Editing an antibody Fv against L-rhamnose mutarotase

The target was L-rhamnose mutarotase from Verminephrobacter eiseniae: MSTEKVAFRMFLIPGCAAEYQRRHAAIWPELSALLRAAGVSDYSIYLDQEHHVLFATLRRSRAHGMDALPAHPVMRRWWAHMADIMRYGTDGTPIVEPLPCMFHMD

The starting Fv, with its heavy chain (HC) and light chain (LC) each numbered sequentially, was: VH: QVQLVQSGAEVKKPGASVKVSCKASGYTKDDGVMHWVRQAPGQGLEWMGYIIPLFGATKYNEKFKGKATMTSDTSASTAYMELSSLRSDDTAVYYCARYDSDDGDDKAYWGQGTTVTVSS VL: DIVMTQSPSTLSASVGDRVTITCKASQSINDYLAWYQQKPGKAPKLLISDAKTLASGVPSRFSGSGSGTEFTLTISSLQPDDFATYFCQQDYSKPWTFGQGTKLEIK

Backbone model:
Amino acid sequence: MSTEKVAFRMFLIPGCAAEYQRRHAAIWPELSALLRAAGVSDYSIYLDQEHHVLFATLRRSRAHGMDALPAHPVMRRWWAHMADIMRYGTDGTPIVEPLPCMFHMD
Amino acid sequence: QVQLVQSGAEVKKPGASVKVSCKASGYTKDDGVMHWVRQAPGQGLEWMGYIIPLFGATKYNEKFKGKATMTSDTSASTAYMELSSLRSDDTAVYYCARYDSDDGDDKAYWGQGTTVTVSS
Amino acid sequence: DIVMTQSPSTLSASVGDRVTITCKASQSINDYLAWYQQKPGKAPKLLISDAKTLASGVPSRFSGSGSGTEFTLTISSLQPDDFATYFCQQDYSKPWTFGQGTKLEIK
Repeated sequence: MSTEKVAFRMFLIPGCAAEYQRRHAAIWPELSALLRAAGVSDYSIYLDQEHHVLFATLRRSRAHGMDALPAHPVMRRWWAHMADIMRYGTDGTPIVEPLPCMFHMD
Repeated sequence: QVQLVQSGAEVKKPGASVKVSCKASGYTKDDGVMHWVRQAPGQGLEWMGYIIPLFGATKYNEKFKGKATMTSDTSASTAYMELSSLRSDDTAVYYCARYDSDDGDDKAYWGQGTTVTVSS
Repeated sequence: DIVMTQSPSTLSASVGDRVTITCKASQSINDYLAWYQQKPGKAPKLLISDAKTLASGVPSRFSGSGSGTEFTLTISSLQPDDFATYFCQQDYSKPWTFGQGTKLEIK
């Protein structure tokens, strides 16, 4: 099974860019391991500072296990840890908006 | 060599339960996703769901929620699938499967299958 | 759920024949299609991934084509080892779903 590239955006609370970056610099080893075990690689998050928009890209295997992450305790604890600096939905998860791929070059 | 070895055939009565095991060997990494697929006699294949064995994270096909429970024992490199409240239409061969795309080659590894027969 | 429909259900052919098996998806699945070979009493064996990519160790007489909703598996010159049942499978969305199978029999 090949990998696919995925992109999405999330929303940072204004004034929290440094803290967001600091928390990800100290990302929990267990969370990193969970993402890799689910088939995620090459995961980057970029910030549009003017609009407080986080743009994420990642690769995942086509046989990936990302669908199981929203219910996993490690993922839930990370989301709770990040909730004071990001916009969240009523279900306690970050607001995430998928982005279609408009161009790809190898 | 990567191998998935499943537990042996089972004959059960309606209402019983069964736990199928799938032991992995030959992997250089412990992480990954283990899928479960069934095949009723003379029928096609049905995807049942998966487990991420290292973390116990699961996703079920809605058809099998409440019927199947997937677990793992990472110290034994083994995934399990338990079927509860067995009925005759649970008679099938049950497969575990793992997919790997390391080194640029697409590979699929399937267990040999476990036949579960439910008869009164 | 995405419904995968194969045709024909049974195909009779002779060694040396060119055979084609068709798989249709109920909605676009881009190139998220796999082909499997299964012999009696054995687990399925992956032949083709991503609609067209040969899996490791699969003979070049097997090929896949198509995208979107219609896909084909072609065996260019049938060998004795190729008499088996063939399944397509979409991996576009969960639940993953399989076609009902095509049994390839010796004529």

Nothing was measured in a lab; every structure and outcome was a computed prediction.

The first mutant combined HC Asp31 to Ala with HC Gly32 to Tyr, and the predicted effect on binding, judged against the start, was a reduction. Both positions lay in CDR-H1. Ala31 rested against target Ala37 as the aspartate had, and Tyr32, like the glycine, only grazed it. These contacts did not explain the loss, and the start remained the running best.

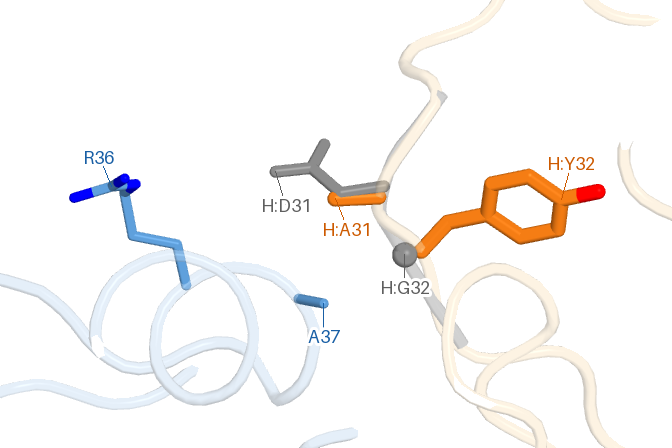
HC Asp31 to Ala and HC Gly32 to Tyr near target Arg36 and Ala37, with old side chains gray, new ones orange and target residues blue. Here and below, any dashes link polar atoms that lie close in one sampled model; the text counts only contacts that most of the models share.

HC Asp31 to Gly with HC Ser101 to Asp had essentially no effect on predicted binding. Position 31 lost its contact with target Ala37, while Asp101 in CDR-H3 settled against target Met1, which the serine had only brushed. The two changes may have offset each other, and neither was kept.

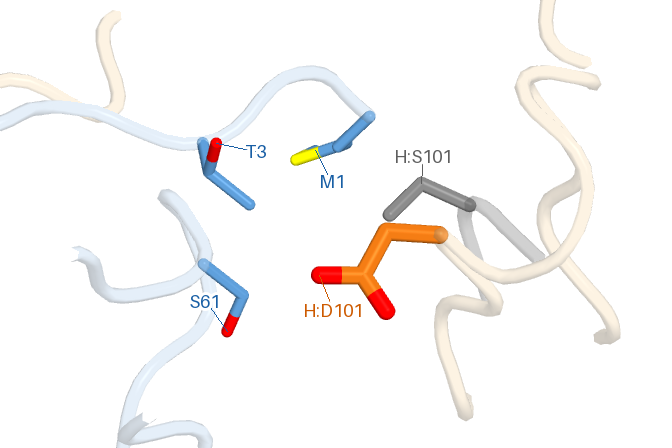
HC Ser101 to Asp, with target Met1, Thr3 and Ser61.

For HC Phe55 to His with HC Tyr99 to Val, the computed change in binding was a large decrease. Phe55 in CDR-H2 had nestled among target Ala33, Leu34, Ala37 and His72, and Tyr99 in CDR-H3 had lain against target Met1 and Ala63. These largely nonpolar surfaces may be poorly served by a more polar histidine and a shorter valine. However, the mutant could not be placed reliably on the target, so its contacts were unknown. It was discarded.

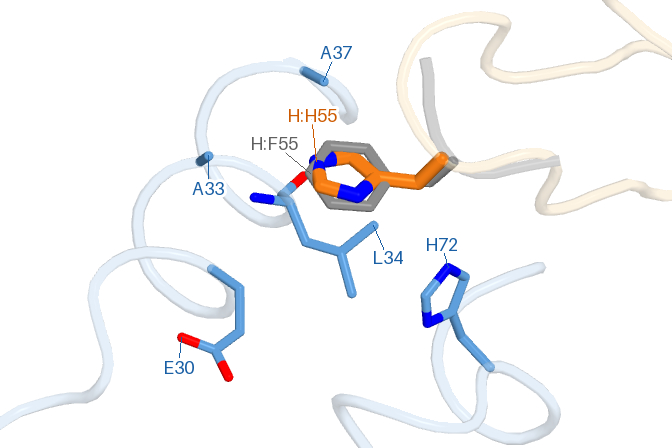
HC Phe55 to His, with target Glu30, Ala33, Leu34, Ala37 and His72.

When HC Ser101 to Tyr and LC Asp91 to Tyr were introduced, binding was predicted to improve. Both original side chains had hardly reached the target. HC Tyr101 now lay against target Met1 and Ser2, and LC Tyr91, in CDR-L3, against target Met1 and Arg62. Aromatic rings offer broad faces to long methionine and arginine side chains, which probably helped. The pair became the running best.

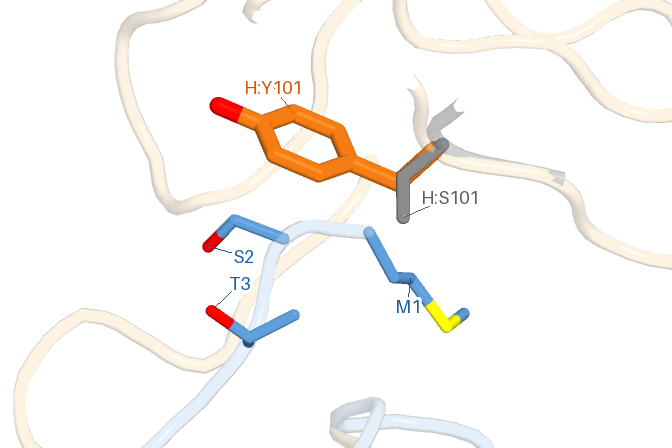
HC Ser101 to Tyr, with target Met1, Ser2 and Thr3.

The effect of HC Gly32 to Tyr with HC Tyr101 to Asn on modelled binding was neutral. Tyr32 again only skimmed target Ala37. Asn101 stayed against target Met1 and Ser2, and added hydrogen bonds to their backbone and to target Ser61. Polar contacts may therefore have stood in for the ring, although a new salt bridge from HC Asp31 to target Arg36 could also have contributed. The running best was unchanged.

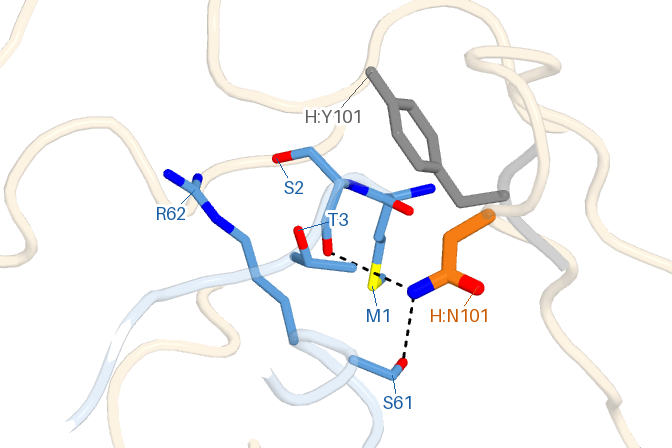
HC Tyr101 to Asn, with target Met1, Ser2, Thr3, Ser61 and Arg62.

HC Tyr50 to Thr greatly weakened predicted binding and was rejected. This CDR-H2 tyrosine had formed hydrogen bonds with the backbone of target Gly65, Asp67 and Ala68 and with the Asp67 side chain, while pressing against Gly65 and Ala68. Threonine made no lasting contact. It also carries a hydroxyl, but apparently on too short a side chain to reach this helical stretch.

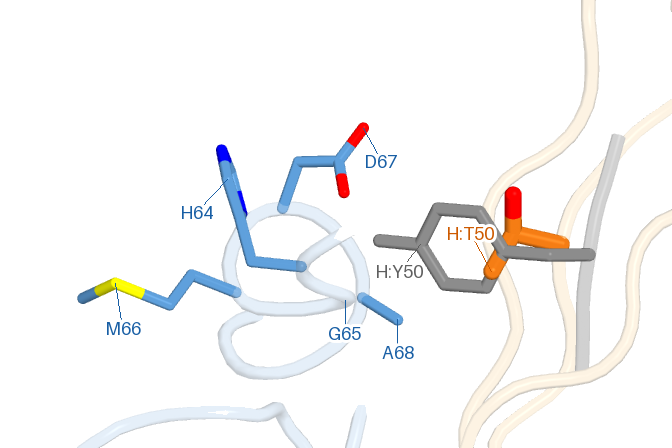
HC Tyr50 to Thr, with target His64 through Ala68.

For HC Asp102 to Glu with LC Lys52 to Ser, the predicted change in binding was a slight increase. Neither position, in CDR-H3 and CDR-L2 respectively, engaged the target consistently before or after. Elsewhere, HC Tyr50 exchanged its hydrogen bond to the backbone of target Asp67 for packing against that residue. The contacts offered no clear reason for the gain, but both edits were carried forward.

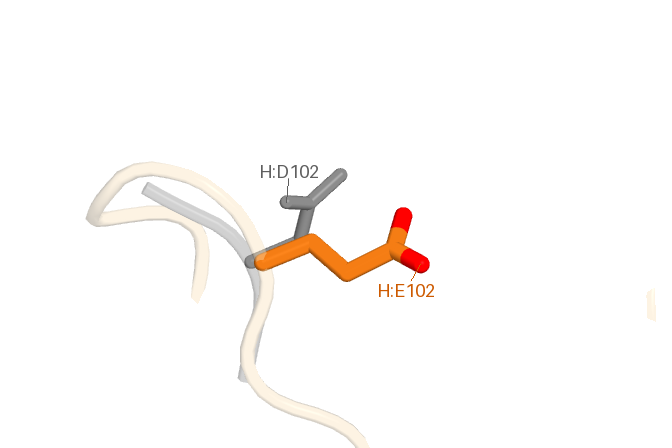
HC Asp102 to Glu, with no target residue near enough to be drawn.

With LC Ala55 to Leu and LC Lys94 to Arg in place, binding was expected to improve slightly. Position 55 in CDR-L2 stayed out of steady contact. Arg94 in CDR-L3 preserved the lysine's hydrogen bond to the backbone of target His64 and its salt bridge with target Asp67, and HC His35 gained a hydrogen bond to the backbone of target Ala63. Arginine's broad guanidinium group may span its partners more easily, but neither edit was tested alone. Both entered the running best.

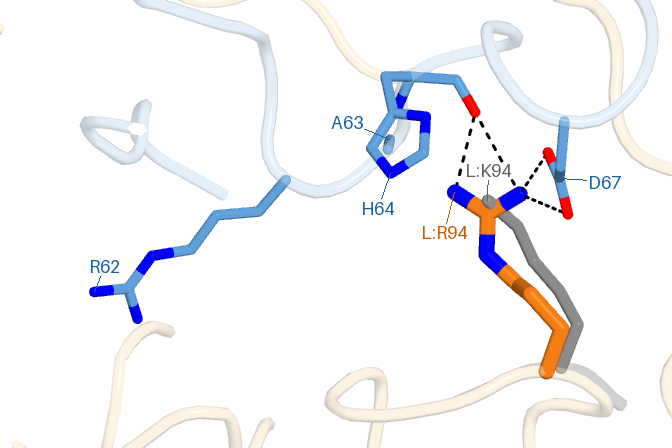
LC Lys94 to Arg, with target Arg62, Ala63, His64 and Asp67.

The computed effect of HC Tyr101 to Ser on binding, judged against the running best, was a reduction. The tyrosine had covered target Met1, Ser2 and Thr3, whereas serine made only glancing contacts. This single reversion showed that Tyr101 contributed to the prediction in its own right, probably by covering the target's N-terminus, and the tyrosine stayed.

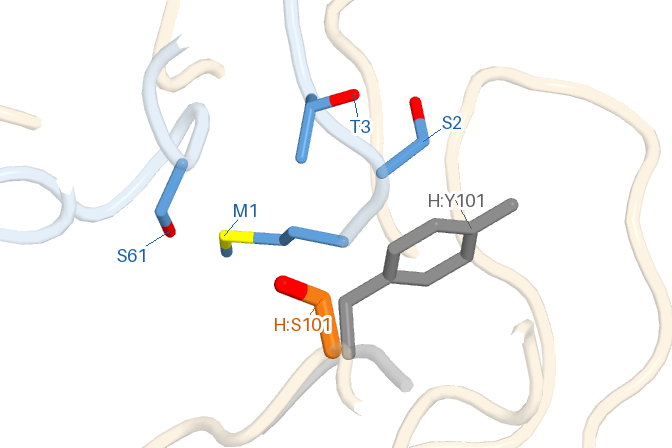
HC Tyr101 to Ser, with target Met1, Ser2, Thr3 and Ser61.

HC Tyr99 to Trp with LC Tyr91 to Met weakened modelled binding. Trp99 retained the contacts with target Met1 and Ala63, but Met91 held only target Met1 and let go of Arg62. LC Asp50 also stopped packing against target Arg62, and LC Tyr32 against target Glu4. Either the missing LC ring or the bulkier HC ring could have loosened this region. Both edits were dropped.

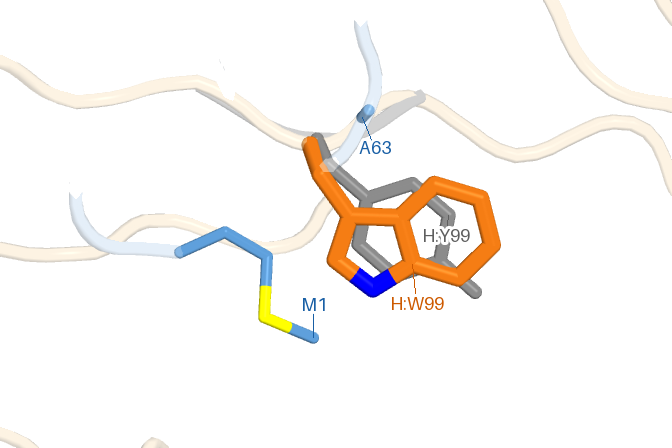
HC Tyr99 to Trp, with target Met1 and Ala63.

For LC Tyr92 to Arg, the predicted change in binding was a slight increase. The CDR-L3 tyrosine had made no stable contact, and the arginine just reached target Glu4. Nearby, LC Arg94 gained a further hydrogen bond to target His64. A positive charge near the glutamate may have been favorable even without a firm salt bridge. This mutant became the running best.

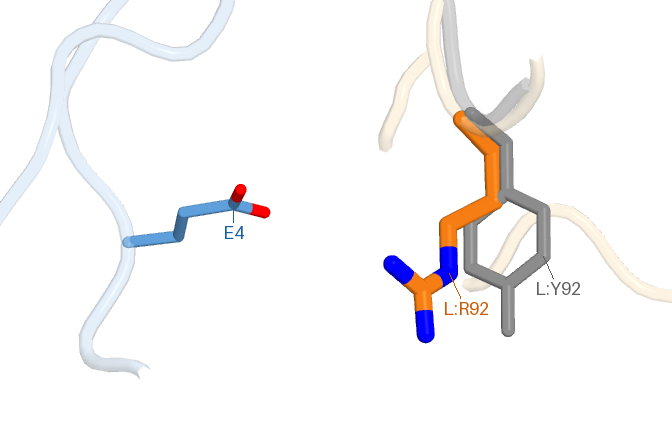
LC Tyr92 to Arg, with target Glu4.

When HC Lys59 to Met and LC Arg94 to Ser were introduced, binding was predicted to stay about the same. Met59 in CDR-H2 leaned on target Asp67 as the lysine had. Ser94 gave up the salt bridge with that aspartate and the hydrogen bonds to target His64, while LC Ser49 gained contact with target Met1. The contacts did not explain why these losses cost so little, and the edits were not kept.

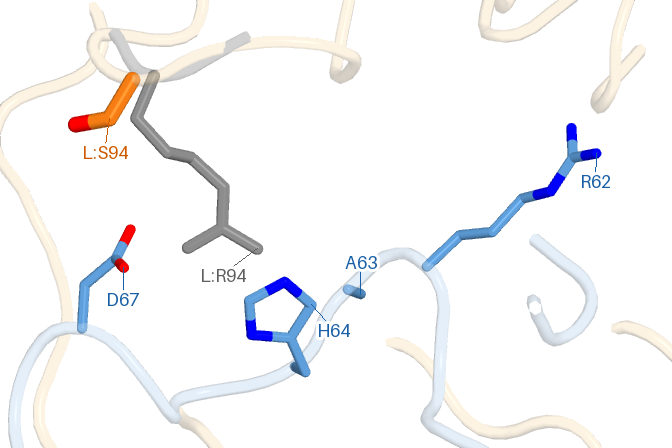
LC Arg94 to Ser, with target Arg62, Ala63, His64 and Asp67.

The effect of HC Tyr101 to Thr on computed binding was neutral. Threonine surrendered the ring's packing across target Met1, Ser2 and Thr3 but formed a hydrogen bond to the Met1 backbone, and LC Arg92 gained a salt bridge with target Glu4. As with asparagine, polar bonds may have compensated for lost surface. The running best retained Tyr101.

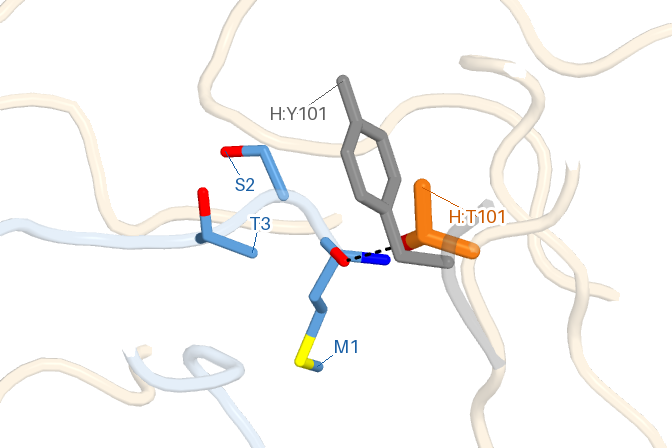
HC Tyr101 to Thr, with target Met1, Ser2 and Thr3.

HC Tyr101 to Asp with LC Arg92 to Tyr weakened predicted binding. Asp101 only brushed the target's N-terminal residues, Tyr92 lost touch with target Glu4, and LC Arg94 lost its added hydrogen bond to target His64. The mutant undid an earlier small gain and removed a ring without bonding in its place, so both edits plausibly contributed. Neither was adopted.

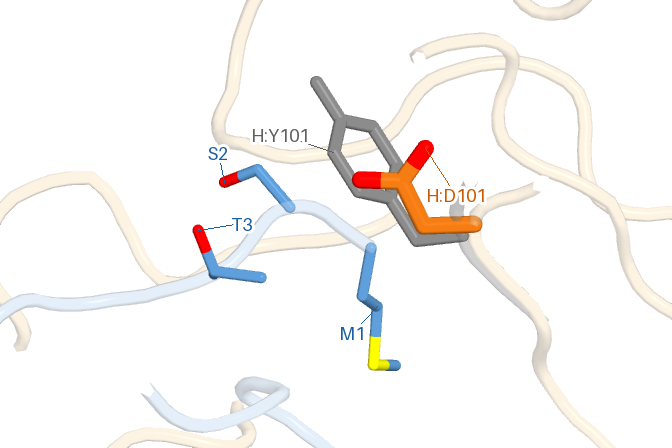
HC Tyr101 to Asp, with target Met1, Ser2 and Thr3.

For HC Gly32 to Ile with HC Tyr101 to Thr, the modelled change in binding was a decrease, and the pair was set aside. Ile32 grazed target Ala37 as glycine had, while Thr101 scarcely met target Met1 and lacked its earlier hydrogen bond. Because the threonine alone had been neutral, the comparison pointed to isoleucine, at least in this pairing. Its branched side chain may have disturbed the neighboring loops. Bulk alone seemed an unlikely cause, since Tyr32 had been tolerated alongside Asn101.

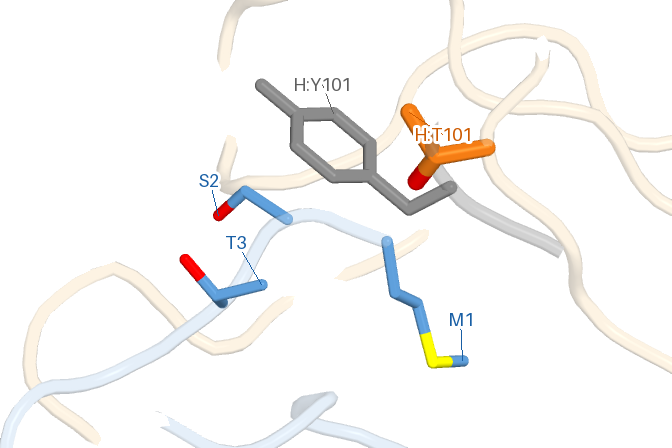
HC Tyr101 to Thr, shown beside target Met1, Ser2 and Thr3.

The best design overall carried HC Ser101 to Tyr and Asp102 to Glu, together with LC Lys52 to Ser, Ala55 to Leu, Asp91 to Tyr, Tyr92 to Arg and Lys94 to Arg. It was predicted to bind far better than the start, and its interface was modelled with confidence.

Its sequence was: VH: QVQLVQSGAEVKKPGASVKVSCKASGYTKDDGVMHWVRQAPGQGLEWMGYIIPLFGATKYNEKFKGKATMTSDTSASTAYMELSSLRSDDTAVYYCARYDYEDGDDKAYWGQGTTVTVSS VL: DIVMTQSPSTLSASVGDRVTITCKASQSINDYLAWYQQKPGKAPKLLISDASTLLSGVPSRFSGSGSGTEFTLTISSLQPDDFATYFCQQYRSRPWTFGQGTKLEIK

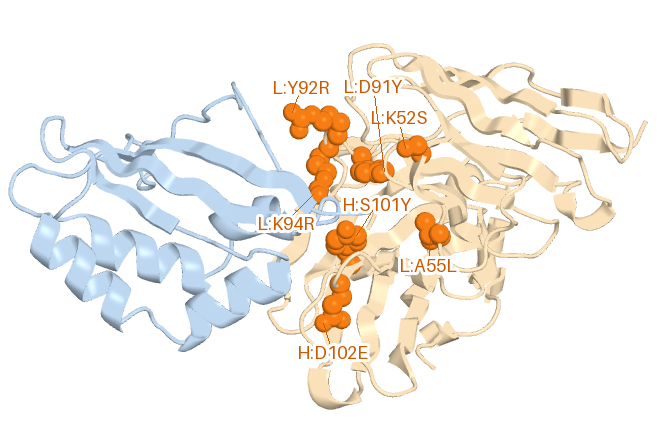
The whole final complex, with the target pale blue, the binder pale orange and side chains that differ from the start as orange spheres.

Against this target, the predictions favored an interface built on aromatic side chains. HC Tyr50 had the clearest support, supplying both reach and hydrogen bonding at target Gly65, Asp67 and Ala68. Paired edits also supported HC Phe55 on the nonpolar patch around target Leu34, HC Tyr99 at target Met1 and Ala63, and LC Tyr91 at target Met1 and Arg62. At HC position 101, the predictions preferred a side chain that engaged the target's N-terminus, whether by packing, as tyrosine did, or by backbone hydrogen bonds, as asparagine and threonine could.

Around these rings, complementary charge appeared to help modestly. LC Arg92 near target Glu4 was slightly favored, whereas the salt bridge from LC Arg94 to target Asp67 was dispensable in one pairing. LC Asp31 and Asp50 paired with target Arg62 but were never varied. The predictions argued against shortening HC Tyr50, replacing HC Phe55 and Tyr99 together, or leaving HC position 101 with only glancing contact, and they showed no benefit from enlarging HC Gly32.